# Side-chain preferences of a minibinder against a Knr4/Smi1-like protein

A tyrosine, lying on a strand just after a methionine and a glycine, is the landmark of the site examined here. The target is a Knr4/Smi1-like domain-containing protein from Bacillota, possibly a single domain of it, and the binder is a 70-residue minibinder. All structures and binding outcomes below are computed, and none comes from measurement.

Target sequence: MNGLDKAIEHLNHAHLDALLNPPTNDMILEHLKKEMGHIPADYIEFLKQCNGLTLYHSGDYCLFDAQEILSFHFSNDNLLCRSAWKIGYWMGYDIVINVDDIEKEYLYAGDCCSTDEFICVGNILNFIEEIVKNGGDPYWTINENQYRDFSKK

Starting binder: ERRRFYPELRKLFRYRRDNPDMTYEEAVAMVRRIYGGNPELLDFLLDRLKKRYFYRNRYERRYGRWGRKR

Mutations are always in the binder. Each mutant is built on and compared with the running best, initially the starting design.

## The binder's first and third helices and tail

The first mutant combines Phe13Met in helix 1 with Asp47Tyr in helix 3. The starting design cannot be placed reliably on the target, so its contacts are unknown. When these mutations enter the binder, predicted affinity falls. The mutant's placement is also uncertain, leaving the loss unexplained.

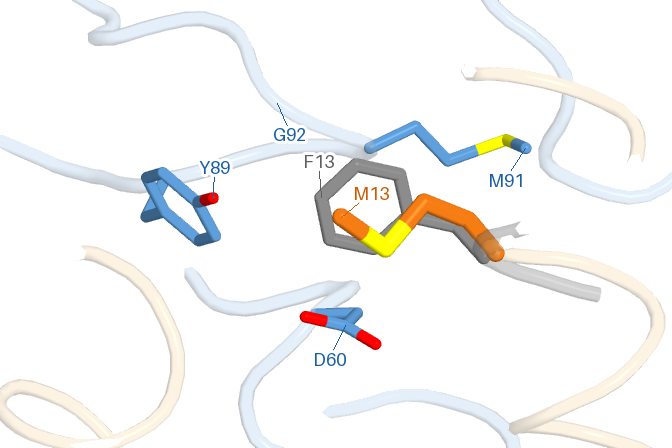
Phe13Met is shown with the old side chain in gray, the new one in orange and target Asp60, Tyr89, Met91 and Gly92 in blue. In every panel, a dashed line is a polar contact in that particular model; the discussion ignores those that don't recur across predictions.

Arg16Lys alters helix 1, while Arg65Val and Trp66His alter the tail, the loop after helix 3. Under these mutations, modelled affinity holds steady. No dependable binding geometry emerges from removing a charge and shrinking a ring in the tail.

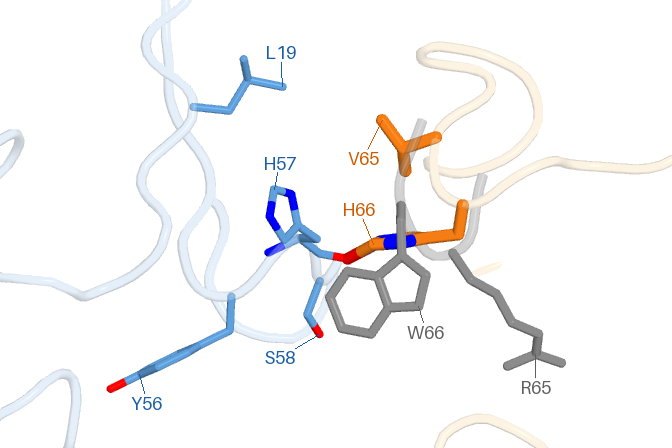
Trp66His and Arg65Val appear with target Leu19, Tyr56, His57 and Ser58.

Tyr59Val and Arg62His shorten two side chains late in helix 3. The prediction classifies this mutant as affinity-neutral. Since neither design docks reliably, this says little about what the positions could contribute to a formed interface.

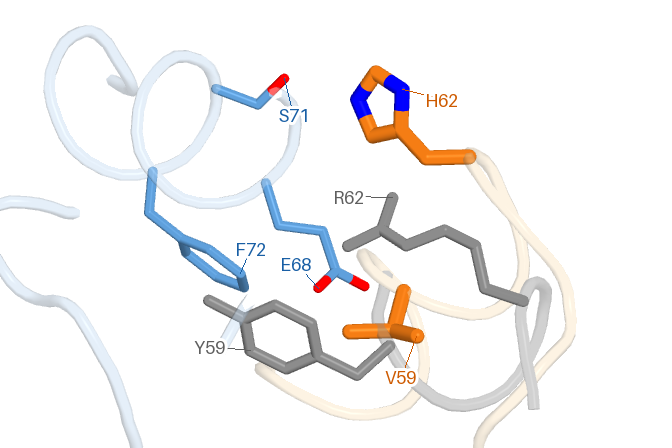
Arg62His and Tyr59Val appear with target Glu68, Ser71 and Phe72, the old binder overlaid on the new pose.

Arg48Lys and Arg58His replace two arginines of helix 3. This variant's affinity is estimated to be close to that of the running best. Binder Lys48 rests against target Gly92 and hydrogen-bonds to its backbone, while binder His58 grazes target Glu68, but these contacts bring no evident advantage.

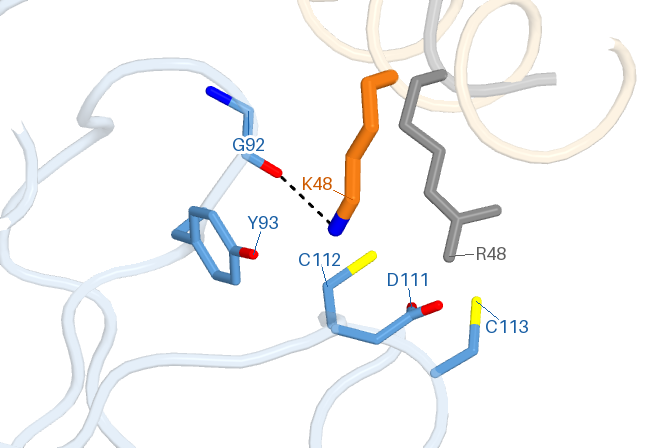
Arg48Lys is drawn with target Gly92, Tyr93 and Asp111.

Arg48Lys recurs with Tyr63Ile and Trp66Val, which exchange aromatic rings for branched aliphatic groups. With these in the binder, expected affinity holds. The placement is uncertain, so no contacts can be assigned.

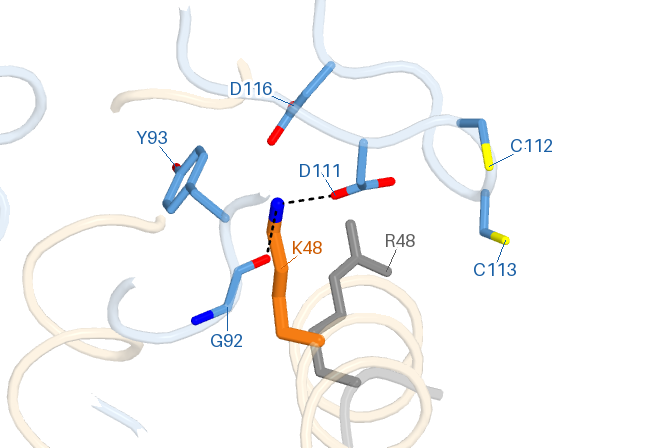
Arg48Lys is drawn with target Gly92, Tyr93, Asp111 and Asp116.

Asp47Tyr is next paired with Trp66Ala. Under this pair, computed affinity stays level, again without a reliable geometry. The result hints that Phe13Met caused the earlier loss, although neither mutant isolates Asp47Tyr.

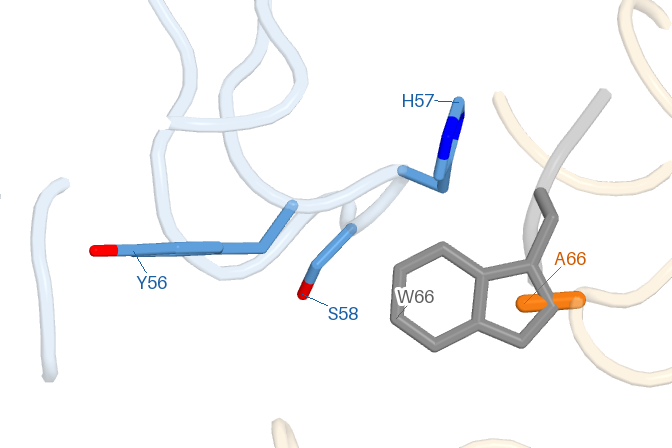
Trp66Ala appears with target Tyr56, His57 and Ser58.

## Helix 1 and the ends of the binder

Arg10Asn puts a short, neutral amide in helix 1, and Arg62Lys retains a positive charge in helix 3. The mutant is classed as affinity-enhancing in prediction and becomes the running best. Binder Asn10 hydrogen-bonds to target Tyr93 and Thr141 and lies against target Pro138, whereas binder Lys62 finds no lasting partner. An amide plausibly suits those two hydroxyl groups better than a long cation, though the mutations are not tested separately.

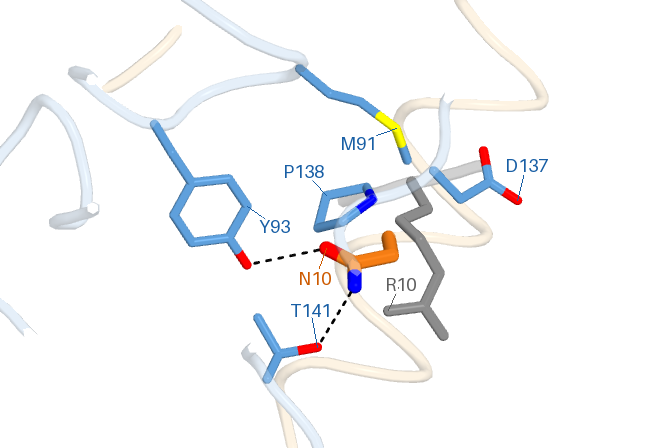
Arg10Asn is shown with target Tyr93, Pro138 and Thr141.

Asn10Asp puts a charge on that hydrogen-bonding position, and Arg65Lys changes a tail residue with no stable contact. This variant's affinity is estimated to be lower than that of the running best. The binder no longer docks reliably. Aspartate lacks the amide's hydrogen-bond donor and may be repelled by nearby target Asp137.

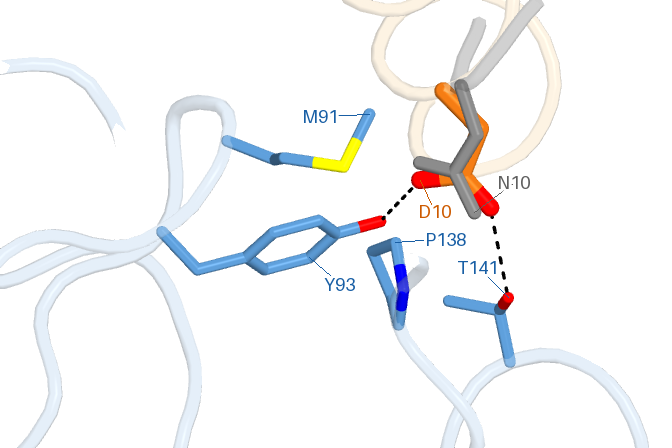
Asn10Asp is shown with target Met91, Tyr93, Pro138 and Thr141.

Arg2Lys replaces a salt-bridge partner of target Glu117, and Arg68Lys changes an unengaged tail residue. When both are introduced, predicted affinity falls. Binder Lys2 pairs with target Asp111, and its backbone hydrogen-bonds to target Glu117. The binder shifts, its Arg3 leaving target Tyr147 while its Arg16 and Arg48 gain polar contacts. This mixed exchange does not clearly explain the loss.

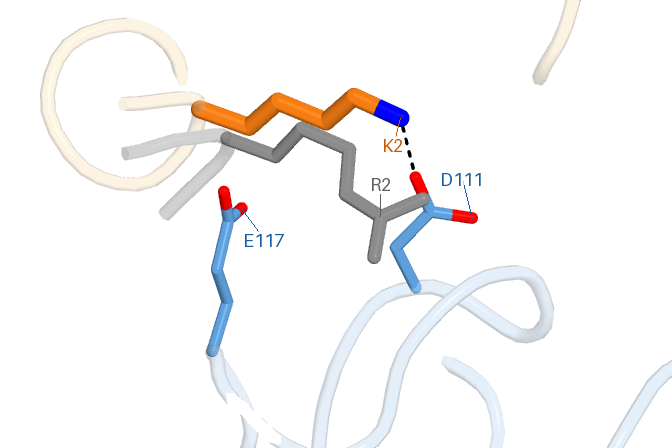
Arg2Lys appears with target Asp111 and Glu117, the old binder overlaid on the new pose.

Glu1Ser, Arg16Leu and Lys69Arg all replace residues without persistent target contacts. Under these mutations, modelled affinity goes up sharply, and all three are carried forward. Binder Ser1 hydrogen-bonds to target Glu117, binder Arg69 brushes target Tyr56 and His57, and binder Leu16 remains unengaged. Removing an acid near target Glu117 may relieve repulsion, and leucine may stabilize the binder's fold, but the contacts hardly account for so large a gain.

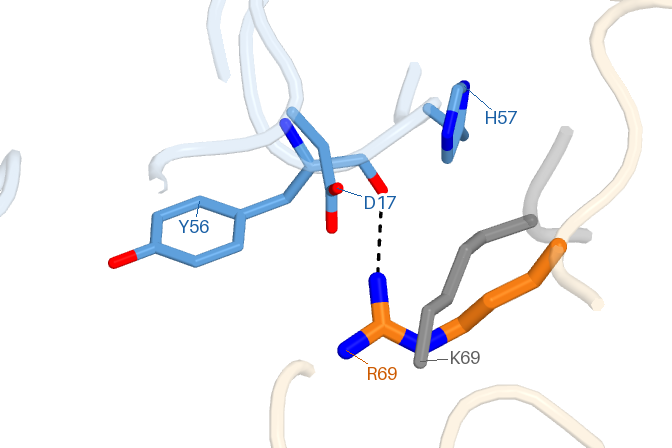
Lys69Arg appears with target Asp17, Tyr56 and His57, the old binder overlaid on the new pose.

## Helix 3 and the target surface beneath it

The next mutant carries Arg2His, Arg58Tyr and Tyr63Ser. In the running best, binder Arg2 pairs with target Asp111, and binder Arg58 pairs with target Glu68 while lying against Cys62 and Phe64. Binder Tyr63 covers target Leu19 and Thr54 and hydrogen-bonds to target Asn21. The computed classification is strongly affinity-reducing. In a shifted pose, binder His2 hydrogen-bonds to target Asp111, but binder Tyr58 and Ser63 only skim the surface. Lost salt bridges and lost aromatic packing probably both contribute.

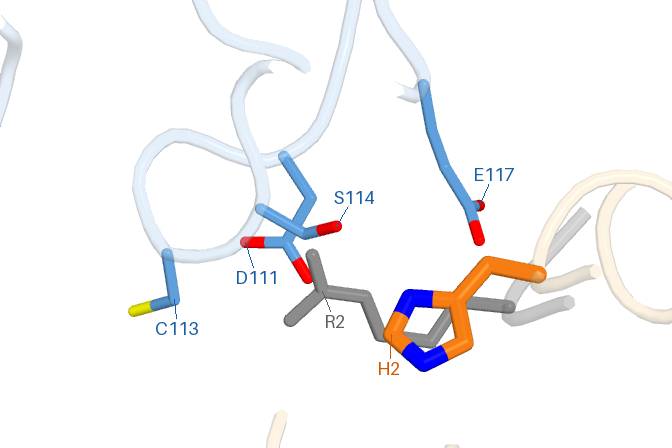
Arg2His is drawn with target Asp111, Ser114 and Glu117.

Tyr55Phe, Tyr59Arg and Arg68Lys follow. Binder Tyr55 sits against target Phe64 and Tyr89 and hydrogen-bonds to target Lys86. Binder Tyr59 lies across target Thr54, His57, Ser58 and Gly59, and binder Arg68 grazes target His57. This variant's affinity is estimated to be far below that of the running best. The binder moves, its Phe55 and Lys68 make no lasting contact, and its Arg59 meets target Phe64. The hydroxyl at position 55, the ring at 59, or both may keep the helix in register. Earlier substitutions at 59 and 63 were perhaps tolerated because there was no settled interface to lose.

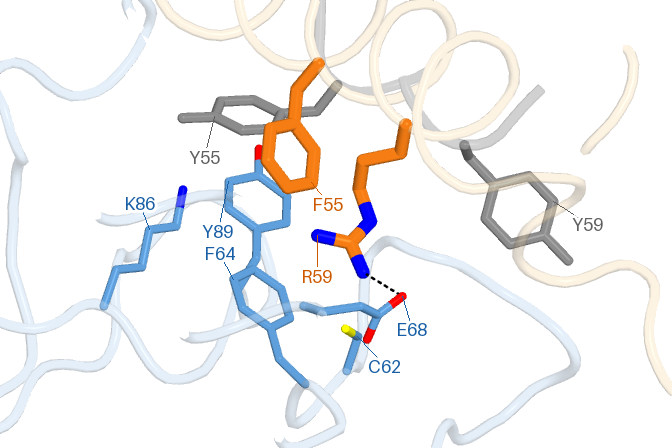
Tyr59Arg and Tyr55Phe appear with target Phe64, Lys86 and Tyr89, the old binder overlaid on the new pose.

Arg48Met and Arg52Glu remove two cations. Binder Arg48 pairs with target Asp111 and hydrogen-bonds to the target's Gly92 backbone, while binder Arg52 forms a salt bridge with target Asp60. With both mutations in place, expected affinity falls. Binder Met48 leans on target Asp111, and binder Glu52 hydrogen-bonds to target Tyr89 but sits near target Asp60. Turning that salt bridge into a repulsion is the likeliest cause.

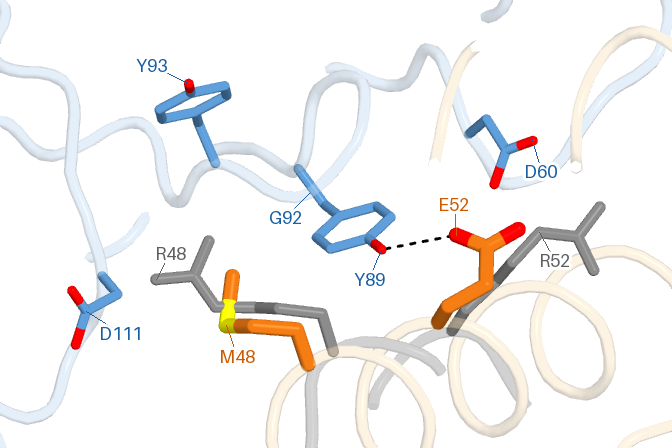
Arg48Met and Arg52Glu are shown with target Asp60, Tyr89, Gly92 and Asp111.

## The patch around target Tyr93 and Pro138

Asn10Lys replaces the amide bonded to target Tyr93 and Thr141, and Arg68Tyr replaces a residue in marginal contact with target His57. Under this pair, predicted affinity goes down. Binder Tyr68 settles against target His57, while binder Lys10 touches target Asp137 without making the former hydrogen bonds. Alongside the arginine and aspartate variants, this suggests that position 10 prefers a neutral amide to either charge.

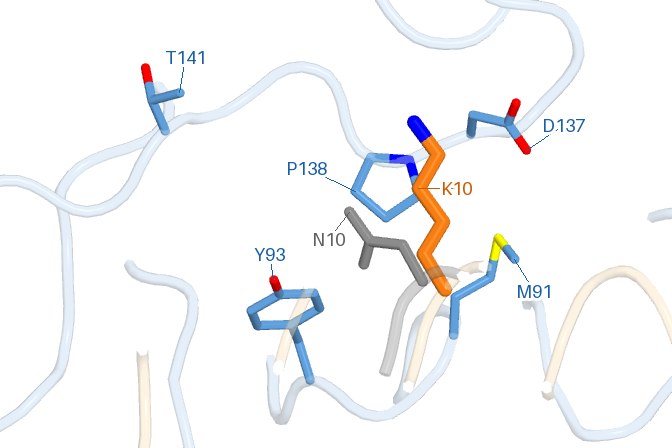
Asn10Lys is drawn with target Tyr93, Asp137 and Thr141.

Tyr6Glu removes a ring lying against target Tyr93 and Thr141, and Lys62Val removes a cation that now pairs with target Asp65 and Glu68. The prediction classifies the mutant as affinity-reducing. The pose changes, with binder Glu6 keeping both neighbors and hydrogen-bonding to target Tyr93, and binder Val62 disengaged. The cost may come from the lost salt bridges or from adding a carboxylate to an acidic site.

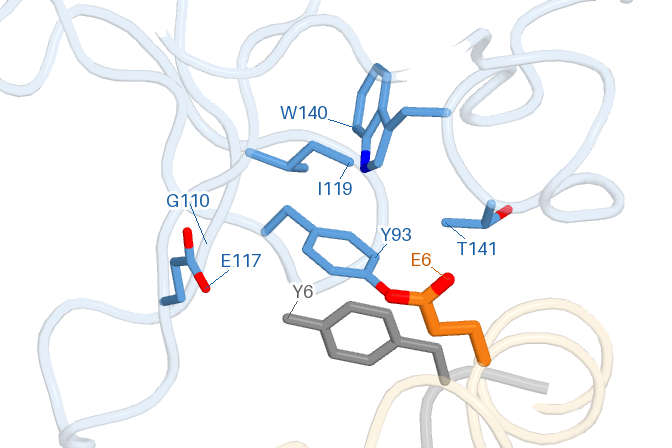
Tyr6Glu is shown with target Tyr93, Glu117, Ile119 and Thr141.

Arg14Tyr gives up a salt bridge to target Asp137, and Arg48Ala gives up bonds to target Gly92 and Asp111. This variant's affinity is estimated to be higher than that of the running best, which it replaces. Binder Tyr14 spreads over target Met91, Asp137 and Pro138 and hydrogen-bonds to target Thr141, while binder Ala48 just reaches target Tyr89. Binder Tyr6 also gains hydrogen bonds to the target backbone at Asp111 and Glu117. A ring covering methionine and proline may be worth more than the lost ion pairs, although alanine's share is unresolved.

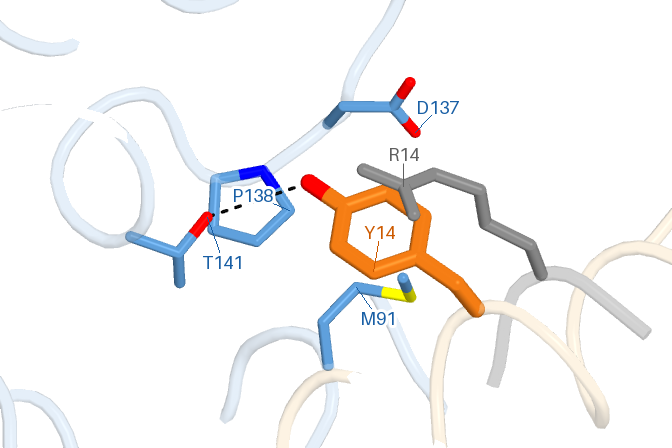
Arg14Tyr appears with target Met91, Asp137, Pro138 and Thr141.

Tyr14Phe deletes the hydroxyl bonded to target Thr141, and Arg70Leu replaces a residue that contacts target Tyr56, hydrogen-bonds to target Tyr61 and pairs with target Asp137. When both enter the binder, modelled affinity holds, and the running best is retained. Binder Phe14 keeps the same packing partners, whereas binder Leu70 has no stable contact. The ring therefore seems to matter more than its hydroxyl, and the terminal arginine appears dispensable.

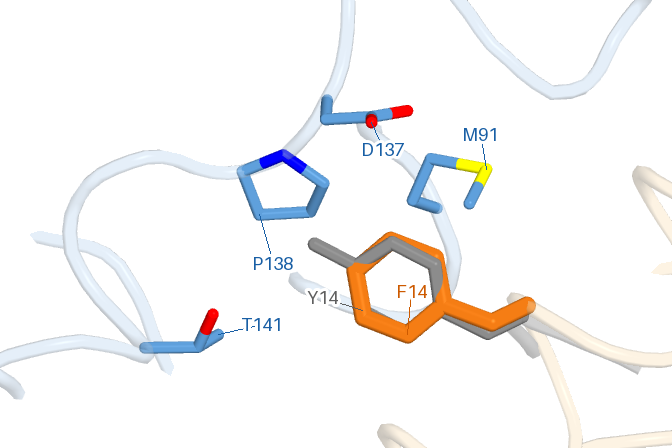
Tyr14Phe appears with target Met91, Asp137, Pro138 and Thr141.

## The whole interface

The best design overall carries Glu1Ser, Arg10Asn, Arg14Tyr, Arg16Leu, Arg48Ala, Arg62Lys and Lys69Arg. Its predicted binding is far better than that of the start, and its interface is modelled with confidence.

Final binder: SRRRFYPELNKLFYYLRDNPDMTYEEAVAMVRRIYGGNPELLDFLLDALKKRYFYRNRYERKYGRWGRRR

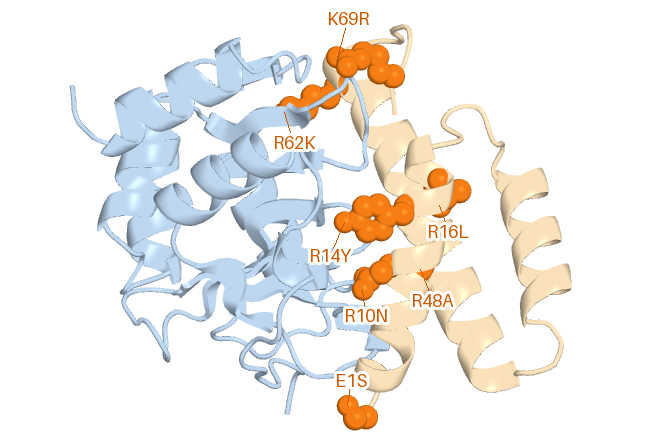
The final complex shows the target in pale blue and the binder in pale orange, with side chains that differ from the start as orange spheres.

Because every mutant combines mutations, preferences at single positions remain inferences. On binder helix 1, the predictions favor a neutral amide at 10 facing target Tyr93 and Thr141, with aromatic rings at 6, 13 and 14 covering the surface around target Met91, Tyr93 and Pro138. On helix 3, they favor tyrosines at 55, 59 and 63, which combine packing with hydrogen bonds to target Lys86, His57 and Asn21, respectively.

Around these rings, the predictions favor cations matched to the target's acids: binder Arg52 for target Asp60, binder Arg58 and Lys62 for the target's Asp65 and Glu68 patch, and arginines at binder positions 2 and 3 near target Glu117. Binder position 48 can be small, and position 70 need not be charged. The changes to avoid are a charge at position 10, acids facing the target's carboxylates, and the loss of helix 3 tyrosines.